Researcher: What is the target?

Modeller: An ArnR1-like winged helix-turn-helix domain-containing protein from Ignisphaera aggregans, possibly just one domain of it. The site is a mostly helical surface where hydrophobic I14, L17, V58, L62 and I81 lie among polar Q13, acidic E51 and D55, and basic K77 and K84.

Researcher: The target sequence is: MALELSKKSIPPQITVLVVIARHDNITLKQLFEIVKHQERSSILSYSAMDELSKDLNVLLLLGLVRENDGKYSLTEKGRMIVEKVLKNYNNSIR

The starting design, an 89-residue minibinder, is: QDEREEMLEKLIEALERARREIRERKDEGENRRILPRAFALAVIVLADFGEDVRDRLRELARSAARRSAVDAITELIEYLRELRRRLRQ

The predicted pose of the binder on its target:
């Protein structure tokens, strides 16, 4: 999973969900340190923590992520969606 | 099913807010940065929909390169509203 993702241009919100799936109960700062290092394109990475926080809030609103005491984890719906997105992405080579 | 409709409604609301930001900005470079993120959210929300829906989404994403940021996100919002209507039937 991580190796395949590192070789492809993946949208930042999908990357966020994948990182949270791998690192349960992650803080915003820990998450940002992981996602900011994907600098192939500024469109596909985060340059500021408030930018990440905005996207994360939308993922919370959608019910894919939950927050408890400053730590983030995927909901059951979030885990199912991530698996489906990755399956669709891998089947679509383009 | 109610969860798919609710998630779609929240996506539409988020994209309407993004469109308002695009209309208020003068920086076309930043506006063009918003579009891929908007389409990525649609990919996430529509992941459990049928292949025809995902094909239409890909078509909208390809056409976005030939449209203004406002027009591209508006077309996406209108398609999502159409899907919402279908779910209610």
């Amino acid at each position: 999973m991580a190796l395949e993702l590192s070789k492809k241009s993946i949208p930042p919100q999908i990357t966020v969900l994948v990182v949270i799936a791998r690192h349960d109960n992650i803080t915003l700062k820990q998450l940002f340190e992981i996602v900011k290092h994907q600098e192939r394109s500024s469109i596909l990475s985060y340059s500021a923590m408030d930018e990440l926080s905005k996207d994360l809030n939308v993922l919370l609103l959608l019910g894919l992520v939950r927050e408890n005491d400053g730590k983030y984890s995927l909901t059951e719906k979030g885990r199912m969606i991530v698996e489906k997105v990755l399956k669709n992405y891998n089947n679509s080579i383009r | 099913q109610d969860e798919r409709e609710e998630m779609l409604e929240k996506l539409i609301e988020a994209l309407e807010r993004a469109r308002r930001e695009i209309r208020e900005r003068k920086d076309e470079g930043e506006n063009r940065r918003i579009l891929p993120r908007a389409f990525a959210l649609a990919v996430i929300v529509l992941a459990d929909f049928g292949e025809d829906v995902r094909d239409r989404l890909r078509e909208l994403a390809r056409s976005a390169a030939r449209r203004s940021a406002v027009d591209a996100i508006t077309e996406l919002i209108e398609y999502l509203r159409e899907l919402r209507r279908r779910l209610r039937q």

Modeller: Its second helix makes most of the contacts. All structures and binding effects here are presumably reasonable guesses from computation, not measurements.

Researcher: How would you describe the impact of E3Y+R37E on binding?

Modeller: Strongly negative, most likely, with no reliable placement on the target. Binder E3, in helix 1, only grazes target K77, but R37, in helix 2, forms salt bridges with target E51 and D55. Glutamate there plausibly repels both, though the substitutions aren't separated.

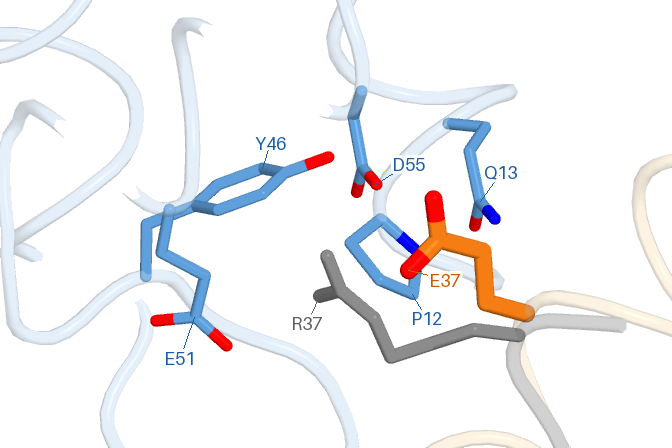
R37E overlaid on the earlier design's pose near target Q13, E51 and D55, with the old side chain gray, the new orange and target residues blue. In every panel, a dashed line is a polar contact in that particular model; the discussion ignores those that don't recur across predictions.

Researcher: Is the E3Q+R54K variant predicted to improve on the start?

Modeller: No, a step backward. Binder R54, in helix 3, rests against target N88, and lysine hydrogen-bonds to it instead. However, binder A47 loses target K84, V85 and N88, and Q3 finds no lasting partner. That edge of the interface seems to loosen.

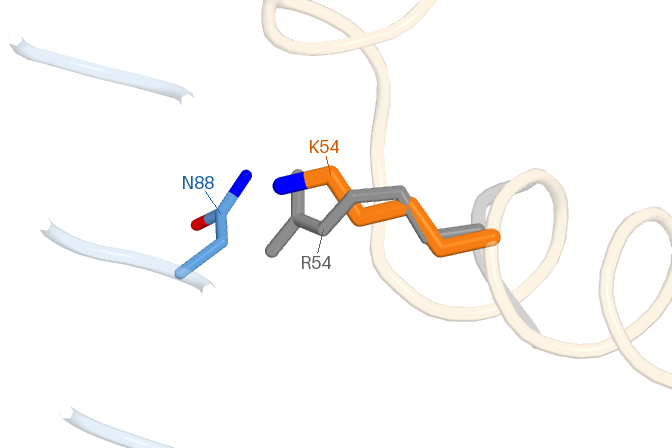
R54K beside target N88.

Researcher: Does R37Y+A40S make a better or a worse binder?

Modeller: A much worse one, by prediction. Tyrosine trades the salt bridges for contacts with target P12, S45 and Y46. Serine keeps binder A40's contact with target P11 and adds P12, while binder I44 loses target L17. Extra bulk at either position may shift helix 2.

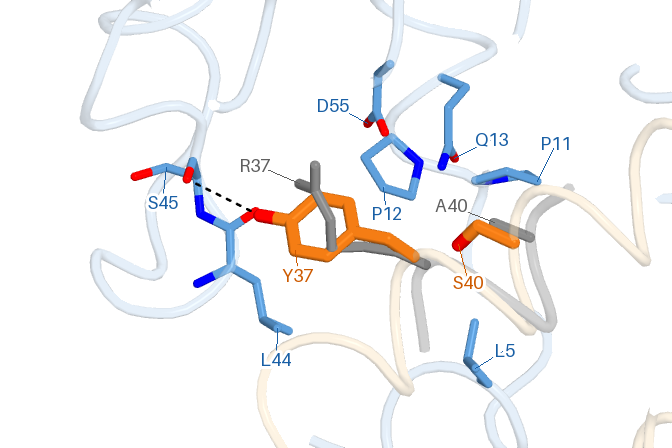
R37Y+A40S near target P11, P12, Q13 and S45.

Researcher: Is L41F something I'd regret ordering, binding-wise?

Modeller: No, it is expected to improve binding. Binder L41, midway along helix 2, touches target Q13 and V58. Phenylalanine keeps those and reaches D55, L59 and L62, so its broad ring probably fills a largely hydrophobic hollow better. This variant becomes the working design.

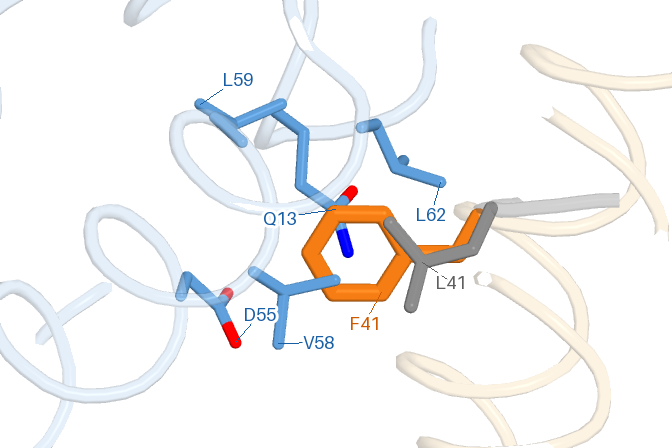
L41F among target Q13, D55, V58, L59 and L62.

Researcher: Relative to that, is F41I+A47I tighter or looser?

Modeller: Far looser, as modelled. The shorter, branched I41 retains only target Q13 and L62. At the end of helix 2, I47 still meets target K84, V85 and N88, but the backbone hydrogen bond to N88 disappears. Either loss could matter.

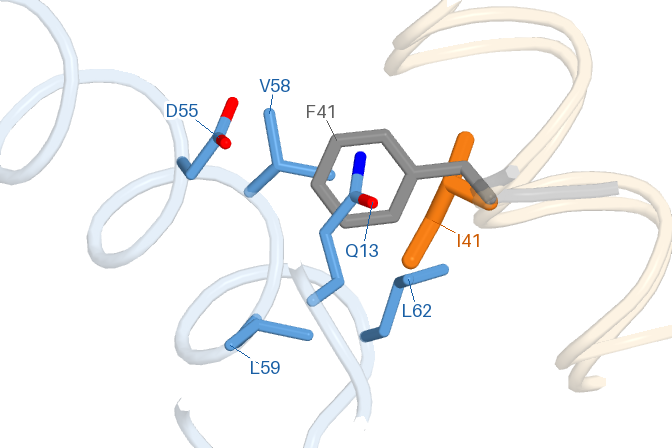
F41I among target Q13, V58, L59 and L62.

Researcher: What impact does F41E+R62E have?

Modeller: Negative, most likely. Glutamate at 41 keeps only target V58 of the ring's packing partners and puts negative charge near target D55. Binder R62, in helix 3, merely brushes target S6, and E62 has no stable contact, so I suspect position 41.

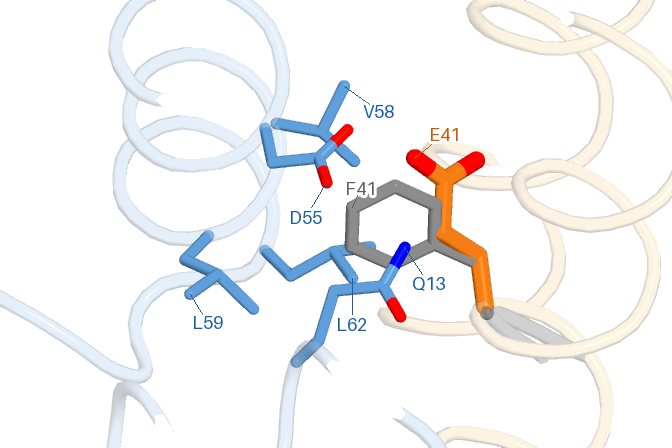
F41E near target D55 and V58.

Researcher: Does R33K+P36Y improve on the working design?

Modeller: Yes, a predicted improvement. Early in helix 2, lysine preserves binder R33's salt bridge with target E51. Binder P36 only skims the target, whereas tyrosine settles against target I43. Added packing or removing a helix-straining proline could help, but neither substitution is isolated. Both enter the working design.

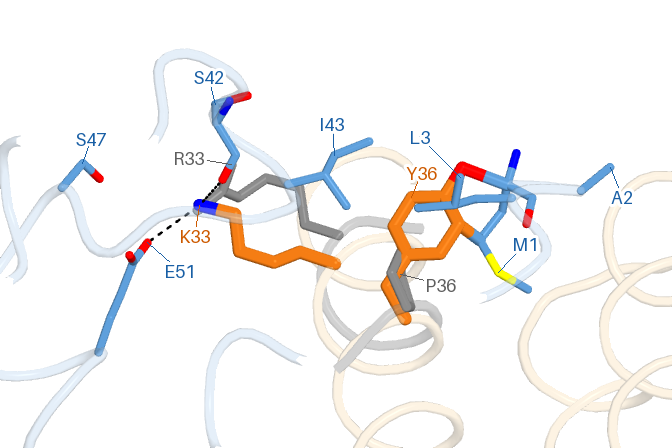
R33K+P36Y near target I43 and E51.

Researcher: Is the binder better or worse with V43A?

Modeller: Neither; it is predicted to stay comparable. Binder V43, in helix 2, leans on target P11. Alanine gives that up, but binder Y36 picks up P11, perhaps compensating. The working design keeps valine.

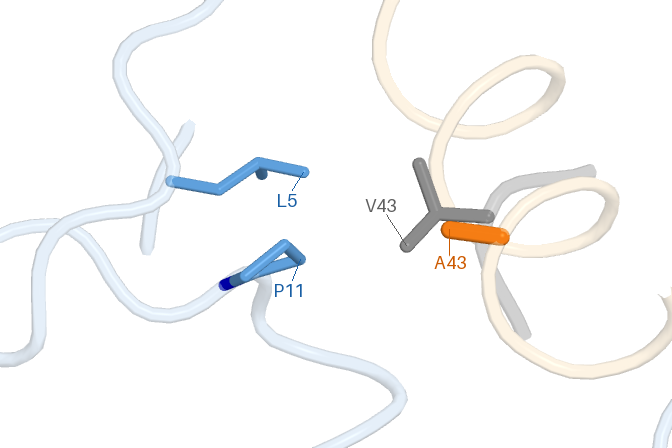
V43A near target L5 and P11.

Researcher: Would I regret ordering K33L+I44Q?

Modeller: Probably; predicted binding gets far worse, with no dependable bound arrangement. Leucine cannot make K33's salt bridge with target E51. Binder I44, in helix 2, nestles among target P11, Q13, I14 and I81, a mostly nonpolar setting where glutamine's amide may be costly to bury. Either could be responsible.

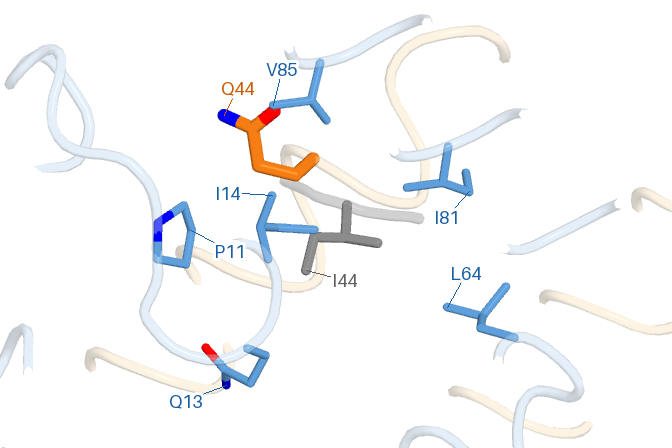
I44Q near target P11, Q13, I14 and I81.

Researcher: Does E3D+A40G bind more tightly or more loosely?

Modeller: More tightly, in the prediction. The shorter D3 makes firmer contact with target K77, a suitable neighbour for an acid. G40, like alanine, only grazes target P11 and Q13, but binder I44 regains target L17. Removing the methyl may let helix 2 reseat, though the credit can't be divided. The working design takes both.

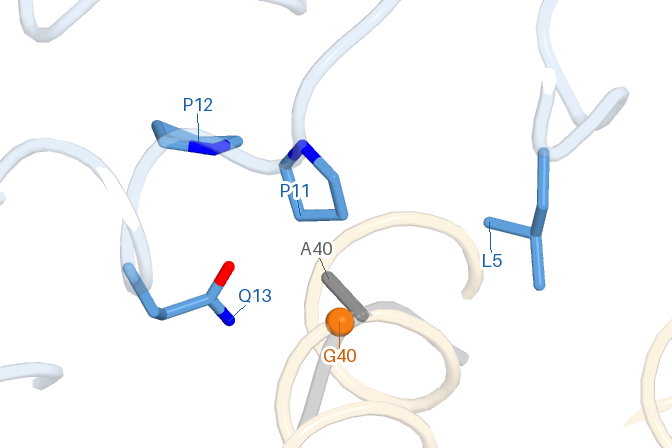
A40G beside target P11, P12 and Q13.

Researcher: How does V45T affect binding?

Modeller: Negligibly, most likely. Binder V45, in helix 2, lies against target L62. Threonine is similar in shape but more polar, and its lighter touch seems tolerated. Valine stays.

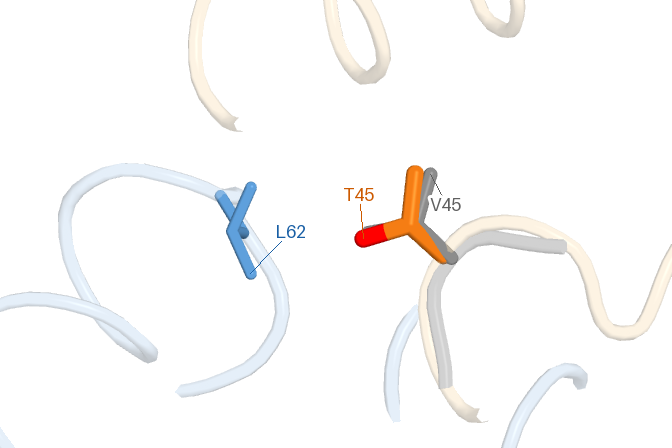
V45T beside target L62.

Researcher: Is M7I predicted to be an improvement?

Modeller: No, roughly equal. Binder M7, in helix 1, spans target L64, K77 and I81, while isoleucine contacts L62 and L64. One hydrophobic fit apparently substitutes for another. Methionine stays.

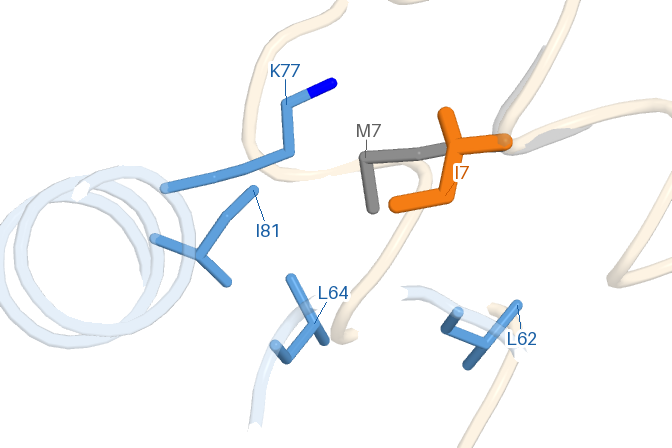
M7I among target L62, L64, K77 and I81.

Researcher: Does Y36N+A65R leave a better or a worse binder?

Modeller: Neither; predicted binding is comparable, so neither is kept. Binder Y36 now covers target P12, I43 and L44, while asparagine scarcely reaches I43. Position 65, in helix 3, has no persistent contact either way. The ring seems less important than its contacts suggest.

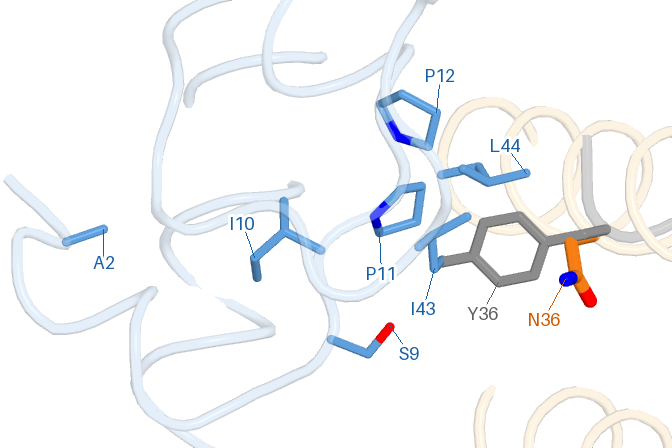
Y36N near target P12, I43 and L44.

Researcher: Would I regret R37L+F39M?

Modeller: Not really; predicted binding is unchanged. L37 keeps the backbone hydrogen bond to target Q13 but loses arginine's other contacts, including the E51 and D55 salt bridges. Also in helix 2, M39 reaches target L5, which F39 doesn't, and binder E21 pairs with target K54. These gains may offset the losses. Neither substitution is adopted.

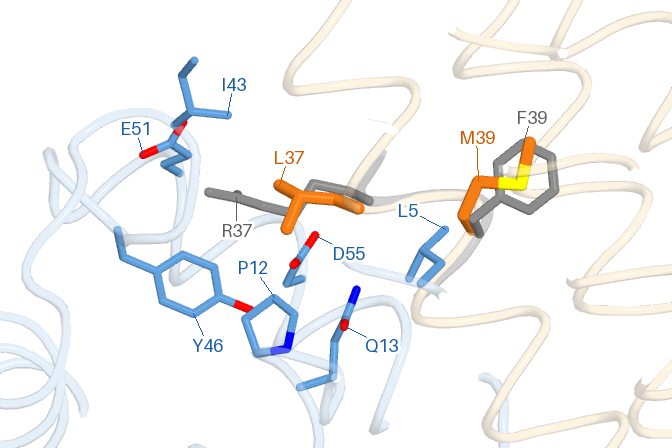
R37L+F39M near target L5, Q13, E51 and D55.

Researcher: Is Y36A tighter or looser than the working design?

Modeller: Neither; modelled affinity about matches. Alanine loses the ring's contacts with target P12, I43 and L44, while binder K33 moves against I43. Tyrosine stays but looks dispensable, so the R33K+P36Y gain may owe more to losing proline or gaining lysine.

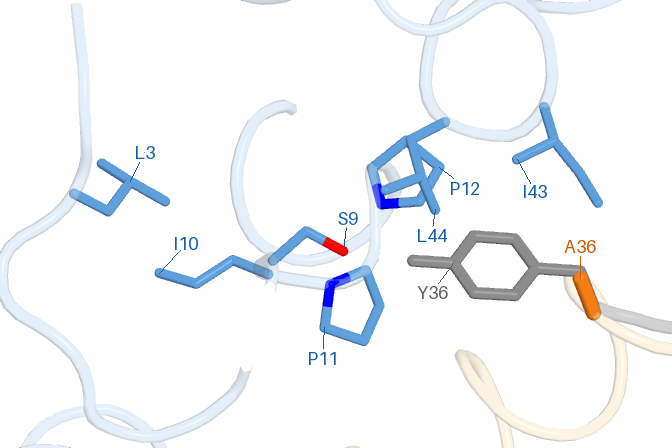
Y36A near target P12, I43 and L44.

Researcher: What is the impact of R37L+D48Q?

Modeller: Negligible, most likely, and neither is kept. L37 again retains only the backbone bond to target Q13. In the loop after helix 2, binder D48 forms a salt bridge with target K84, while glutamine touches target I81 instead. The E21 pairing with target K54 reappears and may compensate. Lost salt bridges alone therefore seem unlikely to explain the R37E and R37Y variants.

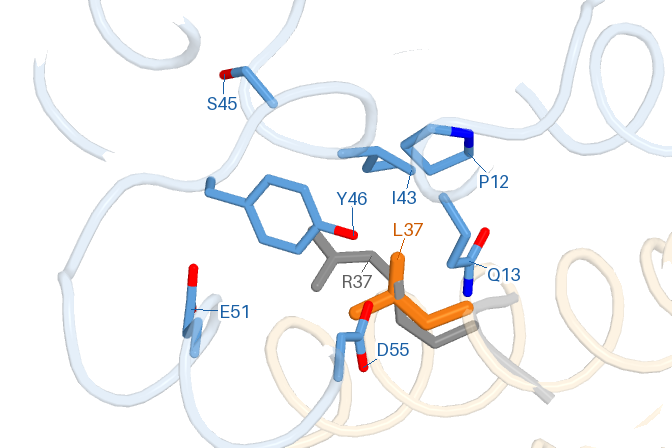
R37L near target Q13, E51 and D55.

Researcher: Which design is best overall?

Modeller: The working design, carrying E3D+R33K+P36Y+A40G+L41F. It is predicted to bind far better than the start, with a confidently modelled interface.

Its sequence is: QDDREEMLEKLIEALERARREIRERKDEGENRKILYRAFGFAVIVLADFGEDVRDRLRELARSAARRSAVDAITELIEYLRELRRRLRQ

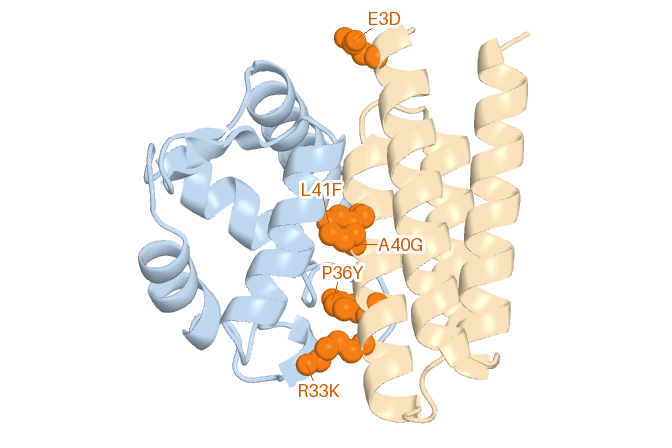
The final complex, with the target pale blue, the binder pale orange and side chains differing from the start as orange spheres.

Researcher: What does this target want from a binder?

Modeller: The predictions favor a hydrophobic face on helix 2. The clearest case is phenylalanine at 41, against target V58 and L59. From combined substitutions, they also favor isoleucine at 44 against target I14 and L17, glycine at 40, and alanine at 47, whose backbone bonds to target N88.

Around that face, they favor lysine at 33 near target E51, aspartate at 3 near target K77, and keeping arginine at 54. Position 37 accepts arginine or leucine, while 7, 36, 43 and 45 tolerate the replacements tried in the working design, with proline at 36 perhaps best left behind.

They argue against acids at 37 or 41 near target D55, tyrosine at 37, polar residues at 40 or 44, and isoleucine at 41 or 47, though each of those warnings rests on a paired substitution.